# An antibody Fv against a DUF6883 domain

A tryptophan, the bulkiest of side chains, sits on a helix at this site on a DUF6883 domain-containing protein from Cytophagales. Every structure and outcome here is computed, and none has experimental support.

Target: MPGRENAIVEDSKIAGYLLNLQHPDGRSKAGFFLRAGFGLGQAEEFRELLLRQAMWHQVSKTEQTKFGTKYIIDGIVETPHHFSFNLRTVWMLGADSEQPKLVTAYPLTP

Starting Fv: VH: EVKLLESGPGLVAPSESLSITCTISGFSLTSASISWIRQPPGKGLEWLGVIGGDGDTSFNSLFKSRLSITRDNSKSQVFLEMDSLQTDDTAMYYCAKLFFAFKSHYWGQGTSVTVSS VL: EIVMTQSPKFMSTSIGDRVNITCKATQNIGMFLTWYQQKPGQSPQALIFLSTKRHTGVPARFTGSGSGTDFTLTINNVKSEDLADYFCLQDLDKLFTFGSGTKLEIK

The predicted pose of the binder on its target:
Amino acid sequence: MPGRENAIVEDSKIAGYLLNLQHPDGRSKAGFFLRAGFGLGQAEEFRELLLRQAMWHQVSKTEQTKFGTKYIIDGIVETPHHFSFNLRTVWMLGADSEQPKLVTAYPLTP
Amino acid sequence: EVKLLESGPGLVAPSESLSITCTISGFSLTSASISWIRQPPGKGLEWLGVIGGDGDTSFNSLFKSRLSITRDNSKSQVFLEMDSLQTDDTAMYYCAKLFFAFKSHYWGQGTSVTVSS
Amino acid sequence: EIVMTQSPKFMSTSIGDRVNITCKATQNIGMFLTWYQQKPGQSPQALIFLSTKRHTGVPARFTGSGSGTDFTLTINNVKSEDLADYFCLQDLDKLFTFGSGTKLEIK
Repeated sequence: MPGRENAIVEDSKIAGYLLNLQHPDGRSKAGFFLRAGFGLGQAEEFRELLLRQAMWHQVSKTEQTKFGTKYIIDGIVETPHHFSFNLRTVWMLGADSEQPKLVTAYPLTP
Repeated sequence: EVKLLESGPGLVAPSESLSITCTISGFSLTSASISWIRQPPGKGLEWLGVIGGDGDTSFNSLFKSRLSITRDNSKSQVFLEMDSLQTDDTAMYYCAKLFFAFKSHYWGQGTSVTVSS
Repeated sequence: EIVMTQSPKFMSTSIGDRVNITCKATQNIGMFLTWYQQKPGQSPQALIFLSTKRHTGVPARFTGSGSGTDFTLTINNVKSEDLADYFCLQDLDKLFTFGSGTKLEIK
């Protein structure tokens, strides 16, 4: 993924969405990540785990959009509870940007 | 509780091969990455390579041509093989579960390998 | 490859002093930096995870700070038991890399 070393996970994606049990579209994801050991008290750990996905794994799929390029990166994550799962992260690199931004993340079933 | 224990030959002749076994307990090899690290006497730590929970391996480029990492999940064992040893391969060899977040990294006690005629 | 530059290589200090050990990464590693202590004759023991988080049982006089490329381990009120080698590890990249180490001696 171009610019992977500059990738960002915005605070609103962490506390406001992926770890927000009250978010209309994200609460099922938040429920999963909580059971995996990532609550709001681990928000910094969760951000760095998501950034590591961009560093450790190859792009699984690329999609062109009118706002830029969407990159899908899949990879195995070890959790604080000593189990692992396959995590999909979706990143957007805007046409005029060198910083991919996290769009979403969710577990893949085996 | 998580434990790792290395077992190796102690003494190896120059140009011979090294084989070290890491026996683990307290977790499944399919759910963790296991790294191999060595430390030459009086020197720093050198990361050698890793085997992931899916069985995929990655190696330090300086050692890649001489290394193999394999495992037996049913025996909870990880194996390090190194070819063409020389005297500067003398070191303490460790297996480790290097994990992020608030869980401890777990190291074995190490096994000493001396490469000498 | 992410290279970790650790300094100083050697430090001699007195009981009660404050010590700073630094690691610098060649690229942004976020907070994926672990500090290790290795006492003579022992395997490395983790002190600090994720740049700033103390492992259970680690005294509060050990603190970690920094993010991105510049990281510091601080030992406040150094004690005789702190005689050890100290190493940083970046664990963001699969090709894990250690700092070269800092030998801390107590006068």

HC and LC mark the antibody's heavy and light chains, and unprefixed residues belong to the target. Numbering is sequential along each chain. Each variant is built on, and compared with, the working design, the best so far.

## The light chain and the target's helices

Is the interaction likely to be reinforced by LC Lys94→Ser + LC Phe96→Tyr? Both original residues, in CDR-L3, rest against Trp56.

Result: No, it is likely undermined, and no reliable pose emerges. A shorter side chain and an added hydroxyl may cover the indole ring less well.

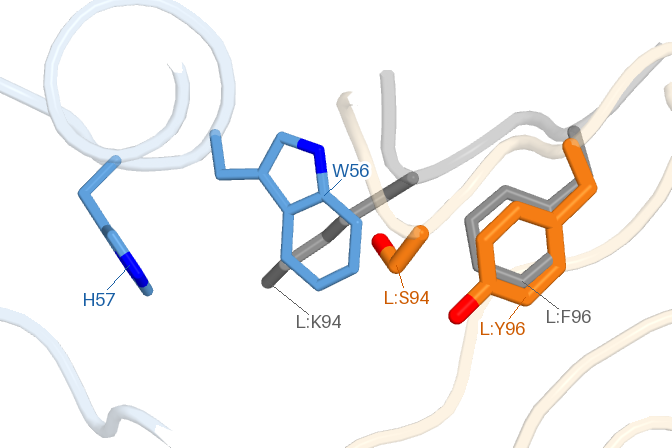
LC Lys94→Ser + LC Phe96→Tyr, overlaid on the earlier pose near Trp56 and His57, with old side chains gray, new ones orange and target residues blue. Dashes in these pictures mark polar contacts in a single prediction; the description keeps to bonds found in a majority of the models.

What does LC Gly30→Met + LC Met31→Lys do to binding? Neither CDR-L1 residue has a steady target contact.

Result: It enhances predicted binding, and this becomes the working design. LC Met30 reaches Leu51, plausibly adding hydrophobic contact, while LC Lys31 grazes the oppositely charged Glu44.

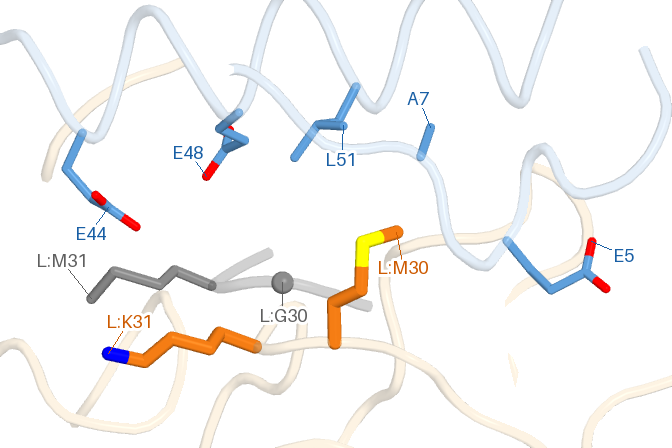
LC Gly30→Met + LC Met31→Lys near Glu5, Glu44, Glu48 and Leu51.

## The heavy-chain loops and their neighbors

Would you keep or drop HC Gly26→Ser + HC Phe102→Leu? The CDR-H1 glycine brushes His82, and the CDR-H3 phenylalanine meets Phe38, Gln42, Glu45 and Pro80.

Result: Drop it; predicted binding suffers and the pose becomes uncertain. Lost glycine flexibility or a poorly fitting leucine could be responsible.

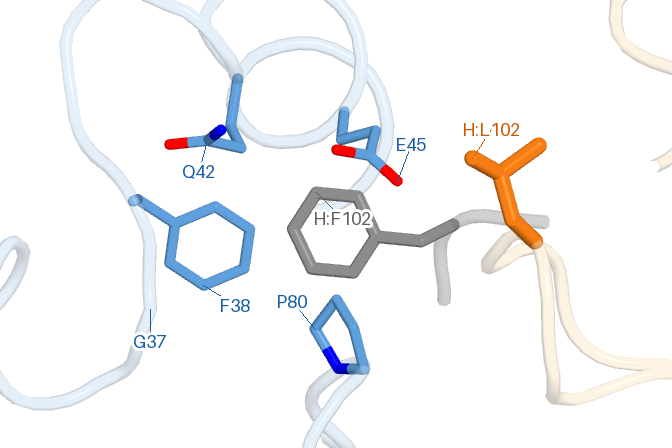
HC Phe102→Leu near Phe38, Gln42, Glu45 and Pro80.

Does HC Ala32→Lys + LC Lys53→Gly improve binding? The alanine grazes Glu78, while the CDR-L2 lysine lies against Glu44 and forms a salt bridge with Glu45.

Result: No, predicted binding is far worse, with no dependable pose. Glycine cannot pair with the acidic helix, and the new lysine may crowd CDR-H1.

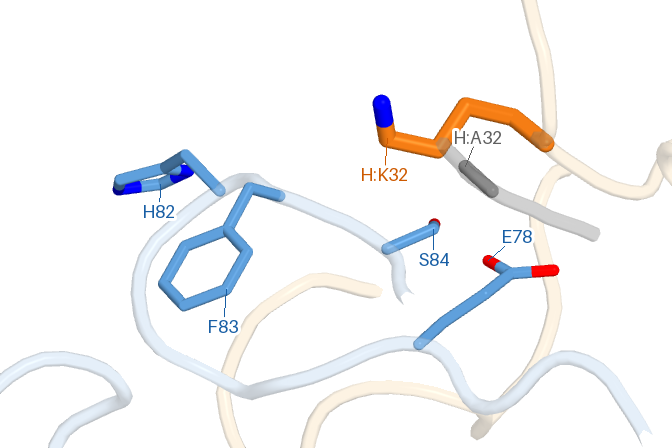
HC Ala32→Lys near Glu78, His82, Phe83 and Ser84.

HC Ser31→Asp + LC Asp93→Thr: keep or toss? The serine sits against Phe83, and the aspartate skims Trp56.

Result: Keep; predicted binding improves, and both mutations carry forward. HC Asp31 retains Phe83 and hydrogen-bonds to the backbone and side chain of Ser84. LC Thr93 still only skims Trp56, so the new bonds are the likelier explanation.

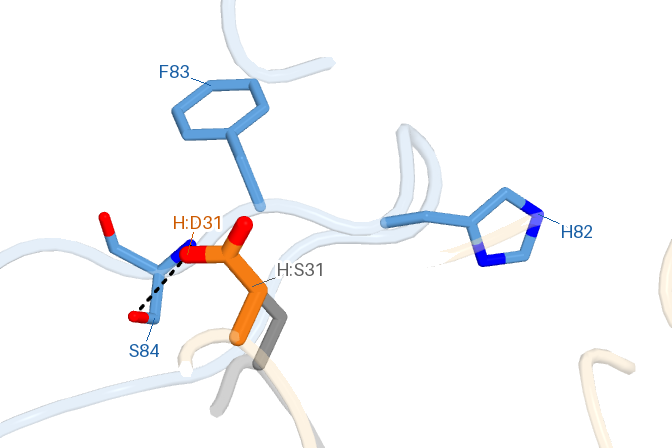
HC Ser31→Asp near His82, Phe83 and Ser84.

Is the interaction likely to be reinforced by HC Phe99→Gly + HC Ser104→Phe? In CDR-H3, the phenylalanine leans on Glu78 and the serine brushes Pro80.

Result: No, it is likely undermined severely, and the pose is unresolved. Removing one ring and adding another may reshape the loop.

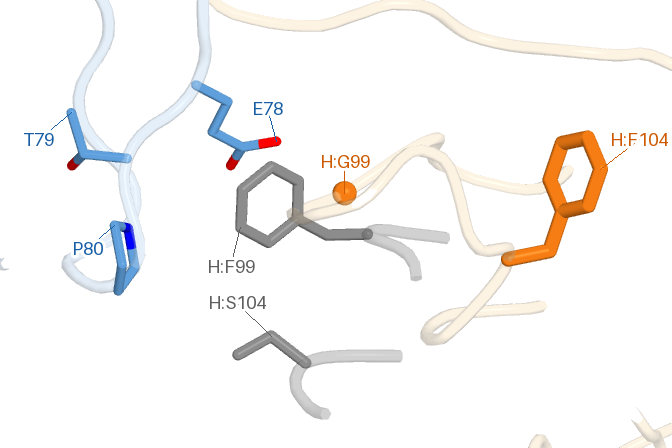
HC Phe99→Gly + HC Ser104→Phe near Glu78, Thr79 and Pro80.

## Around Arg52, Met55 and Trp56

What does LC Phe32→Ile + LC Lys94→Ile do to binding? The phenylalanine spans Glu48, Leu51 and Arg52, and the lysine lies along Trp56.

Result: It greatly impairs predicted binding, leaving no trustworthy pose. Branched isoleucine may match neither the ring's breadth nor the lysine's reach.

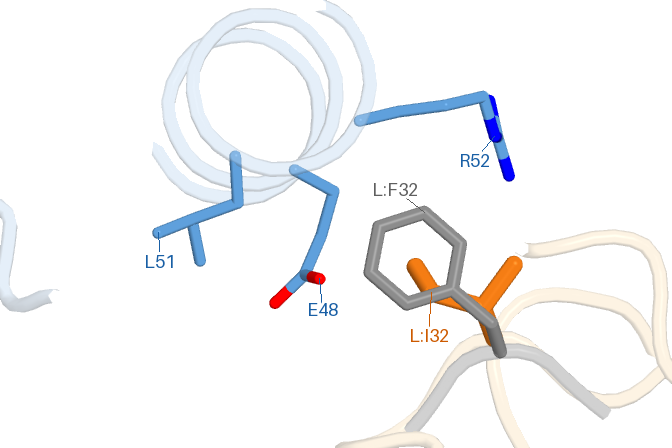
LC Phe32→Ile, overlaid on the earlier pose near Glu48, Leu51 and Arg52.

Would you keep or drop HC Tyr106→Val + LC Thr93→Ile? The CDR-H3 tyrosine rests against His82, and the threonine grazes Trp56.

Result: Drop it; predicted binding suffers. Valine loses His82, and isoleucine's glancing contacts with Met55 and Trp56 seem too small to compensate.

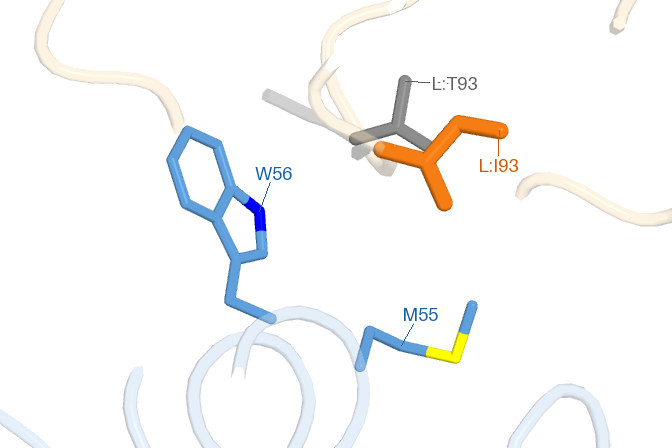
LC Thr93→Ile near Met55 and Trp56.

Does HC Gly53→Pro + LC Leu92→Met improve binding? The CDR-H2 glycine has no steady partner. The leucine contacts Met55, and its backbone hydrogen-bonds to Trp56.

Result: Yes, predicted binding improves, making this the working design. LC Met92 preserves both interactions, while HC Pro53 settles against Ile76 and Glu78. Proline may help by adding nonpolar surface and stiffening its loop.

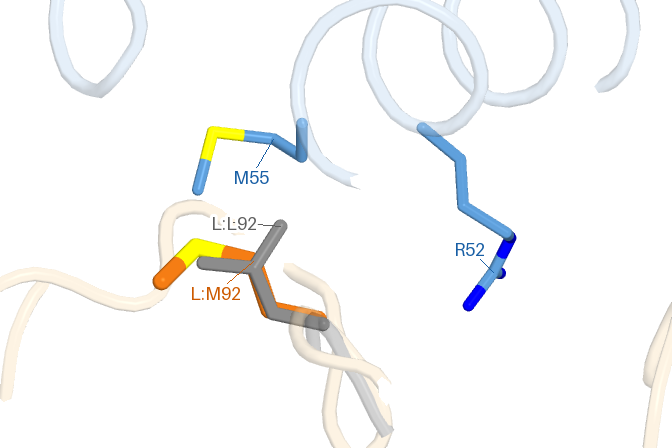
LC Leu92→Met near Arg52 and Met55.

## Around Glu78 and Pro80

HC Phe99→Asn + HC Phe102→His: keep or toss? The first ring now contacts Trp56 and Glu78, the second Phe38 and Glu45.

Result: Either; predicted binding is about the same, so the working design stays. Asparagine hydrogen-bonds to the Thr79 backbone, histidine meets Pro80, and LC Met30 gains Glu5. These contacts may offset those lost.

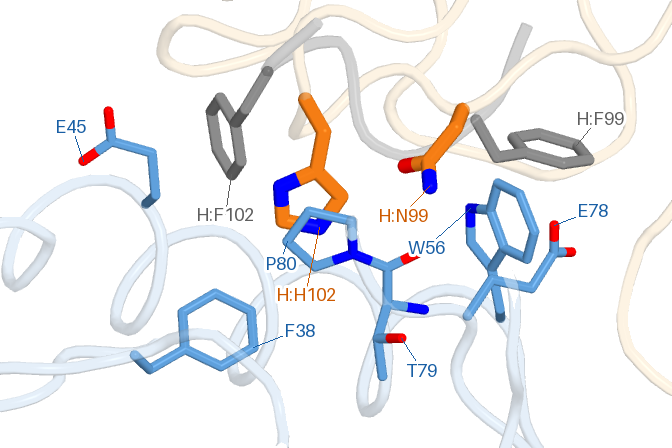
HC Phe99→Asn + HC Phe102→His near Phe38, Glu45, Trp56, Glu78, Thr79 and Pro80.

Is the interaction likely to be reinforced by HC Thr30→Asp + HC Phe100→Val? The threonine's backbone hydrogen-bonds to Ser84, and the phenylalanine covers Glu78 and Thr79.

Result: No, it is likely left much as is, and neither mutation is kept. The backbone bond survives the side-chain change. Valine loses steady contact, perhaps balanced by HC Phe102 reaching Gln42.

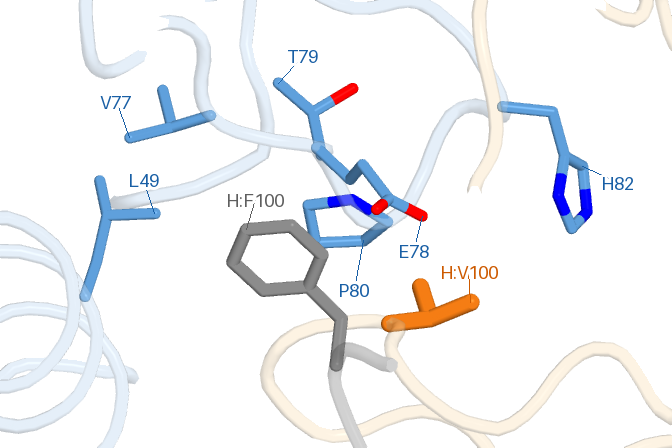
HC Phe100→Val near Leu49, Glu78, Thr79 and Pro80.

What does HC Ser33→Lys + LC Lys94→Phe do to binding? The serine hydrogen-bonds to Glu78 through backbone and side chain, and the lysine flanks Trp56.

Result: It sharply impairs predicted binding, and no convincing pose remains. Despite its complementary charge, lysine may be too long for the serine's place, and phenylalanine may fit poorly beside Trp56.

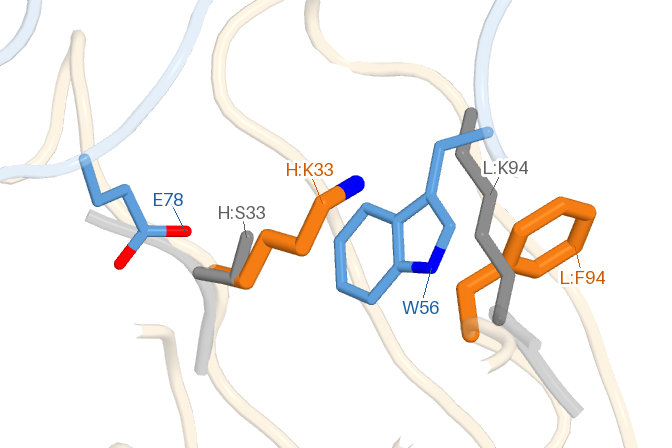
HC Ser33→Lys + LC Lys94→Phe, overlaid on the earlier pose near Trp56 and Glu78.

## CDR-L3 and CDR-L2

Would you keep or drop LC Met92→Pro + LC Lys94→Arg? The methionine contacts Met55 and makes a backbone hydrogen bond to Trp56, which the lysine also touches.

Result: Drop it; predicted binding suffers. Arginine retains Trp56, HC Val50 gains it, and LC Asn28 bonds to Asn6. Proline, however, loses the backbone bond and only skims Arg52, Met55 and Trp56, which may explain the decline.

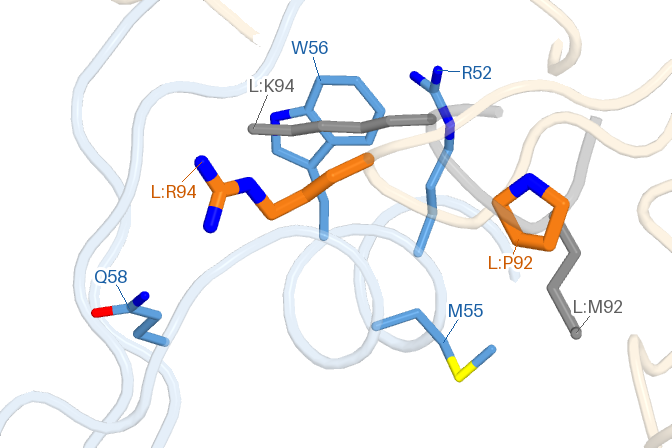
LC Met92→Pro + LC Lys94→Arg near Arg52, Met55 and Trp56.

Does HC Ser104→Gly + LC Leu50→Pro improve binding? The serine brushes Pro80 and His82, and the CDR-L2 leucine lies against Glu45 and Glu48.

Result: No, the prediction is roughly neutral, and the working design stands. Glycine makes no steady contact and proline keeps only Glu48, suggesting that the lost contacts matter little.

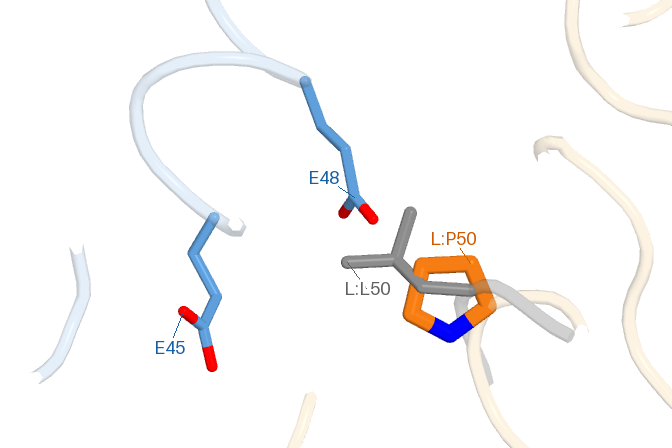
LC Leu50→Pro near Glu45 and Glu48.

## The Ser84 strand and the acidic helix

HC Asp31→Leu + HC Ser104→Gly: keep or toss? The aspartate contacts Phe83 and bonds to Ser84, while the serine brushes Pro80 and His82.

Result: Toss; predicted binding worsens. Leucine cannot make the aspartate's hydrogen bonds and only grazes the strand, and HC Thr30 also loses Ser84. The glycine, again without contact, was tolerated in the previous variant, which points to leucine.

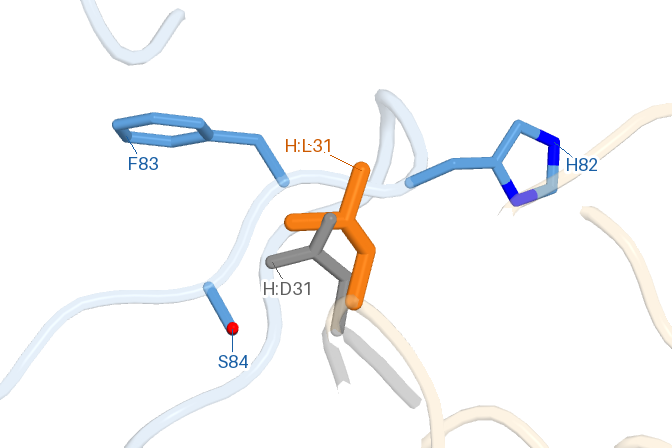
HC Asp31→Leu near His82, Phe83 and Ser84.

Is the interaction likely to be reinforced by HC Asp31→Glu + LC Met30→Trp? The aspartate engages Phe83 and Ser84, and the methionine now only brushes Glu5 and Leu51.

Result: No, it is likely undermined badly. Glutamate keeps the aspartate's interactions, and tryptophan spreads over Glu5, Asn6, Ala7, Leu51 and Met55, although HC Thr30 loses its Ser84 bond. The contacts do not readily explain so large a drop.

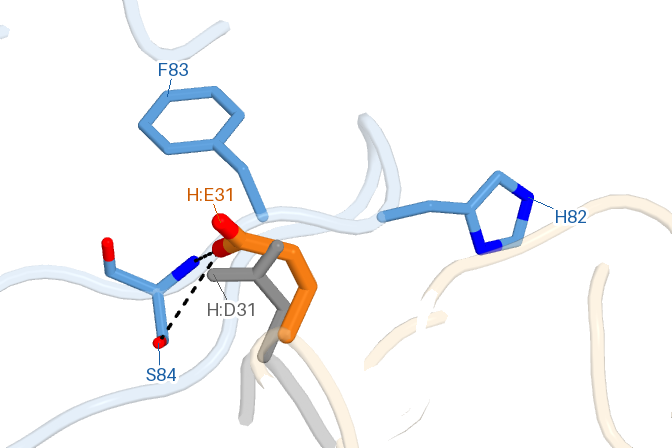
HC Asp31→Glu near His82, Phe83 and Ser84.

What does HC Phe102→Gly + LC Leu50→Ser do to binding? The phenylalanine contacts Phe38 and Glu45, and the leucine Glu45 and Glu48.

Result: It enhances predicted binding, and both mutations are kept. Serine hydrogen-bonds to Glu48, and a hydroxyl plausibly suits this acidic surface better than leucine. Glycine has no steady contact but may let CDR-H3 resettle.

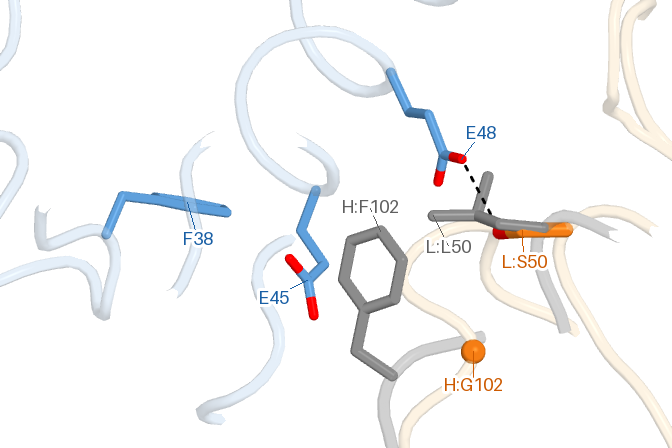
HC Phe102→Gly + LC Leu50→Ser near Phe38, Glu45 and Glu48.

## What this target wants

This last variant is the best overall, with a confidently modelled interface and far better predicted binding than the start.

Final Fv: VH: EVKLLESGPGLVAPSESLSITCTISGFSLTDASISWIRQPPGKGLEWLGVIGPDGDTSFNSLFKSRLSITRDNSKSQVFLEMDSLQTDDTAMYYCAKLFFAGKSHYWGQGTSVTVSS VL: EIVMTQSPKFMSTSIGDRVNITCKATQNIMKFLTWYQQKPGQSPQALIFSSTKRHTGVPARFTGSGSGTDFTLTINNVKSEDLADYFCLQDMTKLFTFGSGTKLEIK

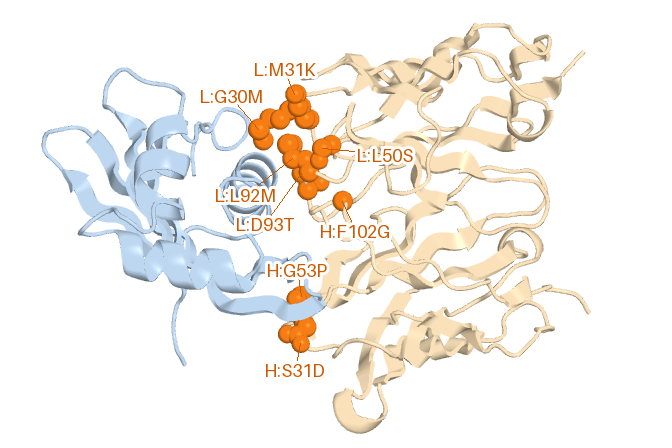
The final complex, with the target pale blue, the binder pale orange and side chains changed from the start as orange spheres.

Because mutations come in pairs, individual roles remain inferences. On the helical side, the predictions favor an aromatic LC Phe32 across Glu48, Leu51 and Arg52, a small polar LC Ser50 bonding to Glu48, and an acidic LC Asp91 pairing with Arg52. Met55 and Trp56 suit long or aromatic side chains: LC Met92, LC Lys94 and LC Phe96.

Along the strands, they favor a short acidic HC Asp31 and the HC Thr30 backbone at Ser84, a small hydroxyl from HC Ser33 at Glu78, compact HC Pro53 at Ile76, and aromatic HC Tyr106 at His82. In the final model, HC Phe99 meets Pro80 and His82, and HC Phe100 meets Glu48, Leu49 and Arg52, though both seem replaceable earlier. HC position 102 needs no ring.

The predictions argue against lysine at HC positions 32 and 33, proline at LC position 92, and giving up the Ser84 bonds. Every variant replacing LC Lys94 fares worse, though always alongside another mutation. Extra bulk and extra contacts alone do not ensure better predicted binding.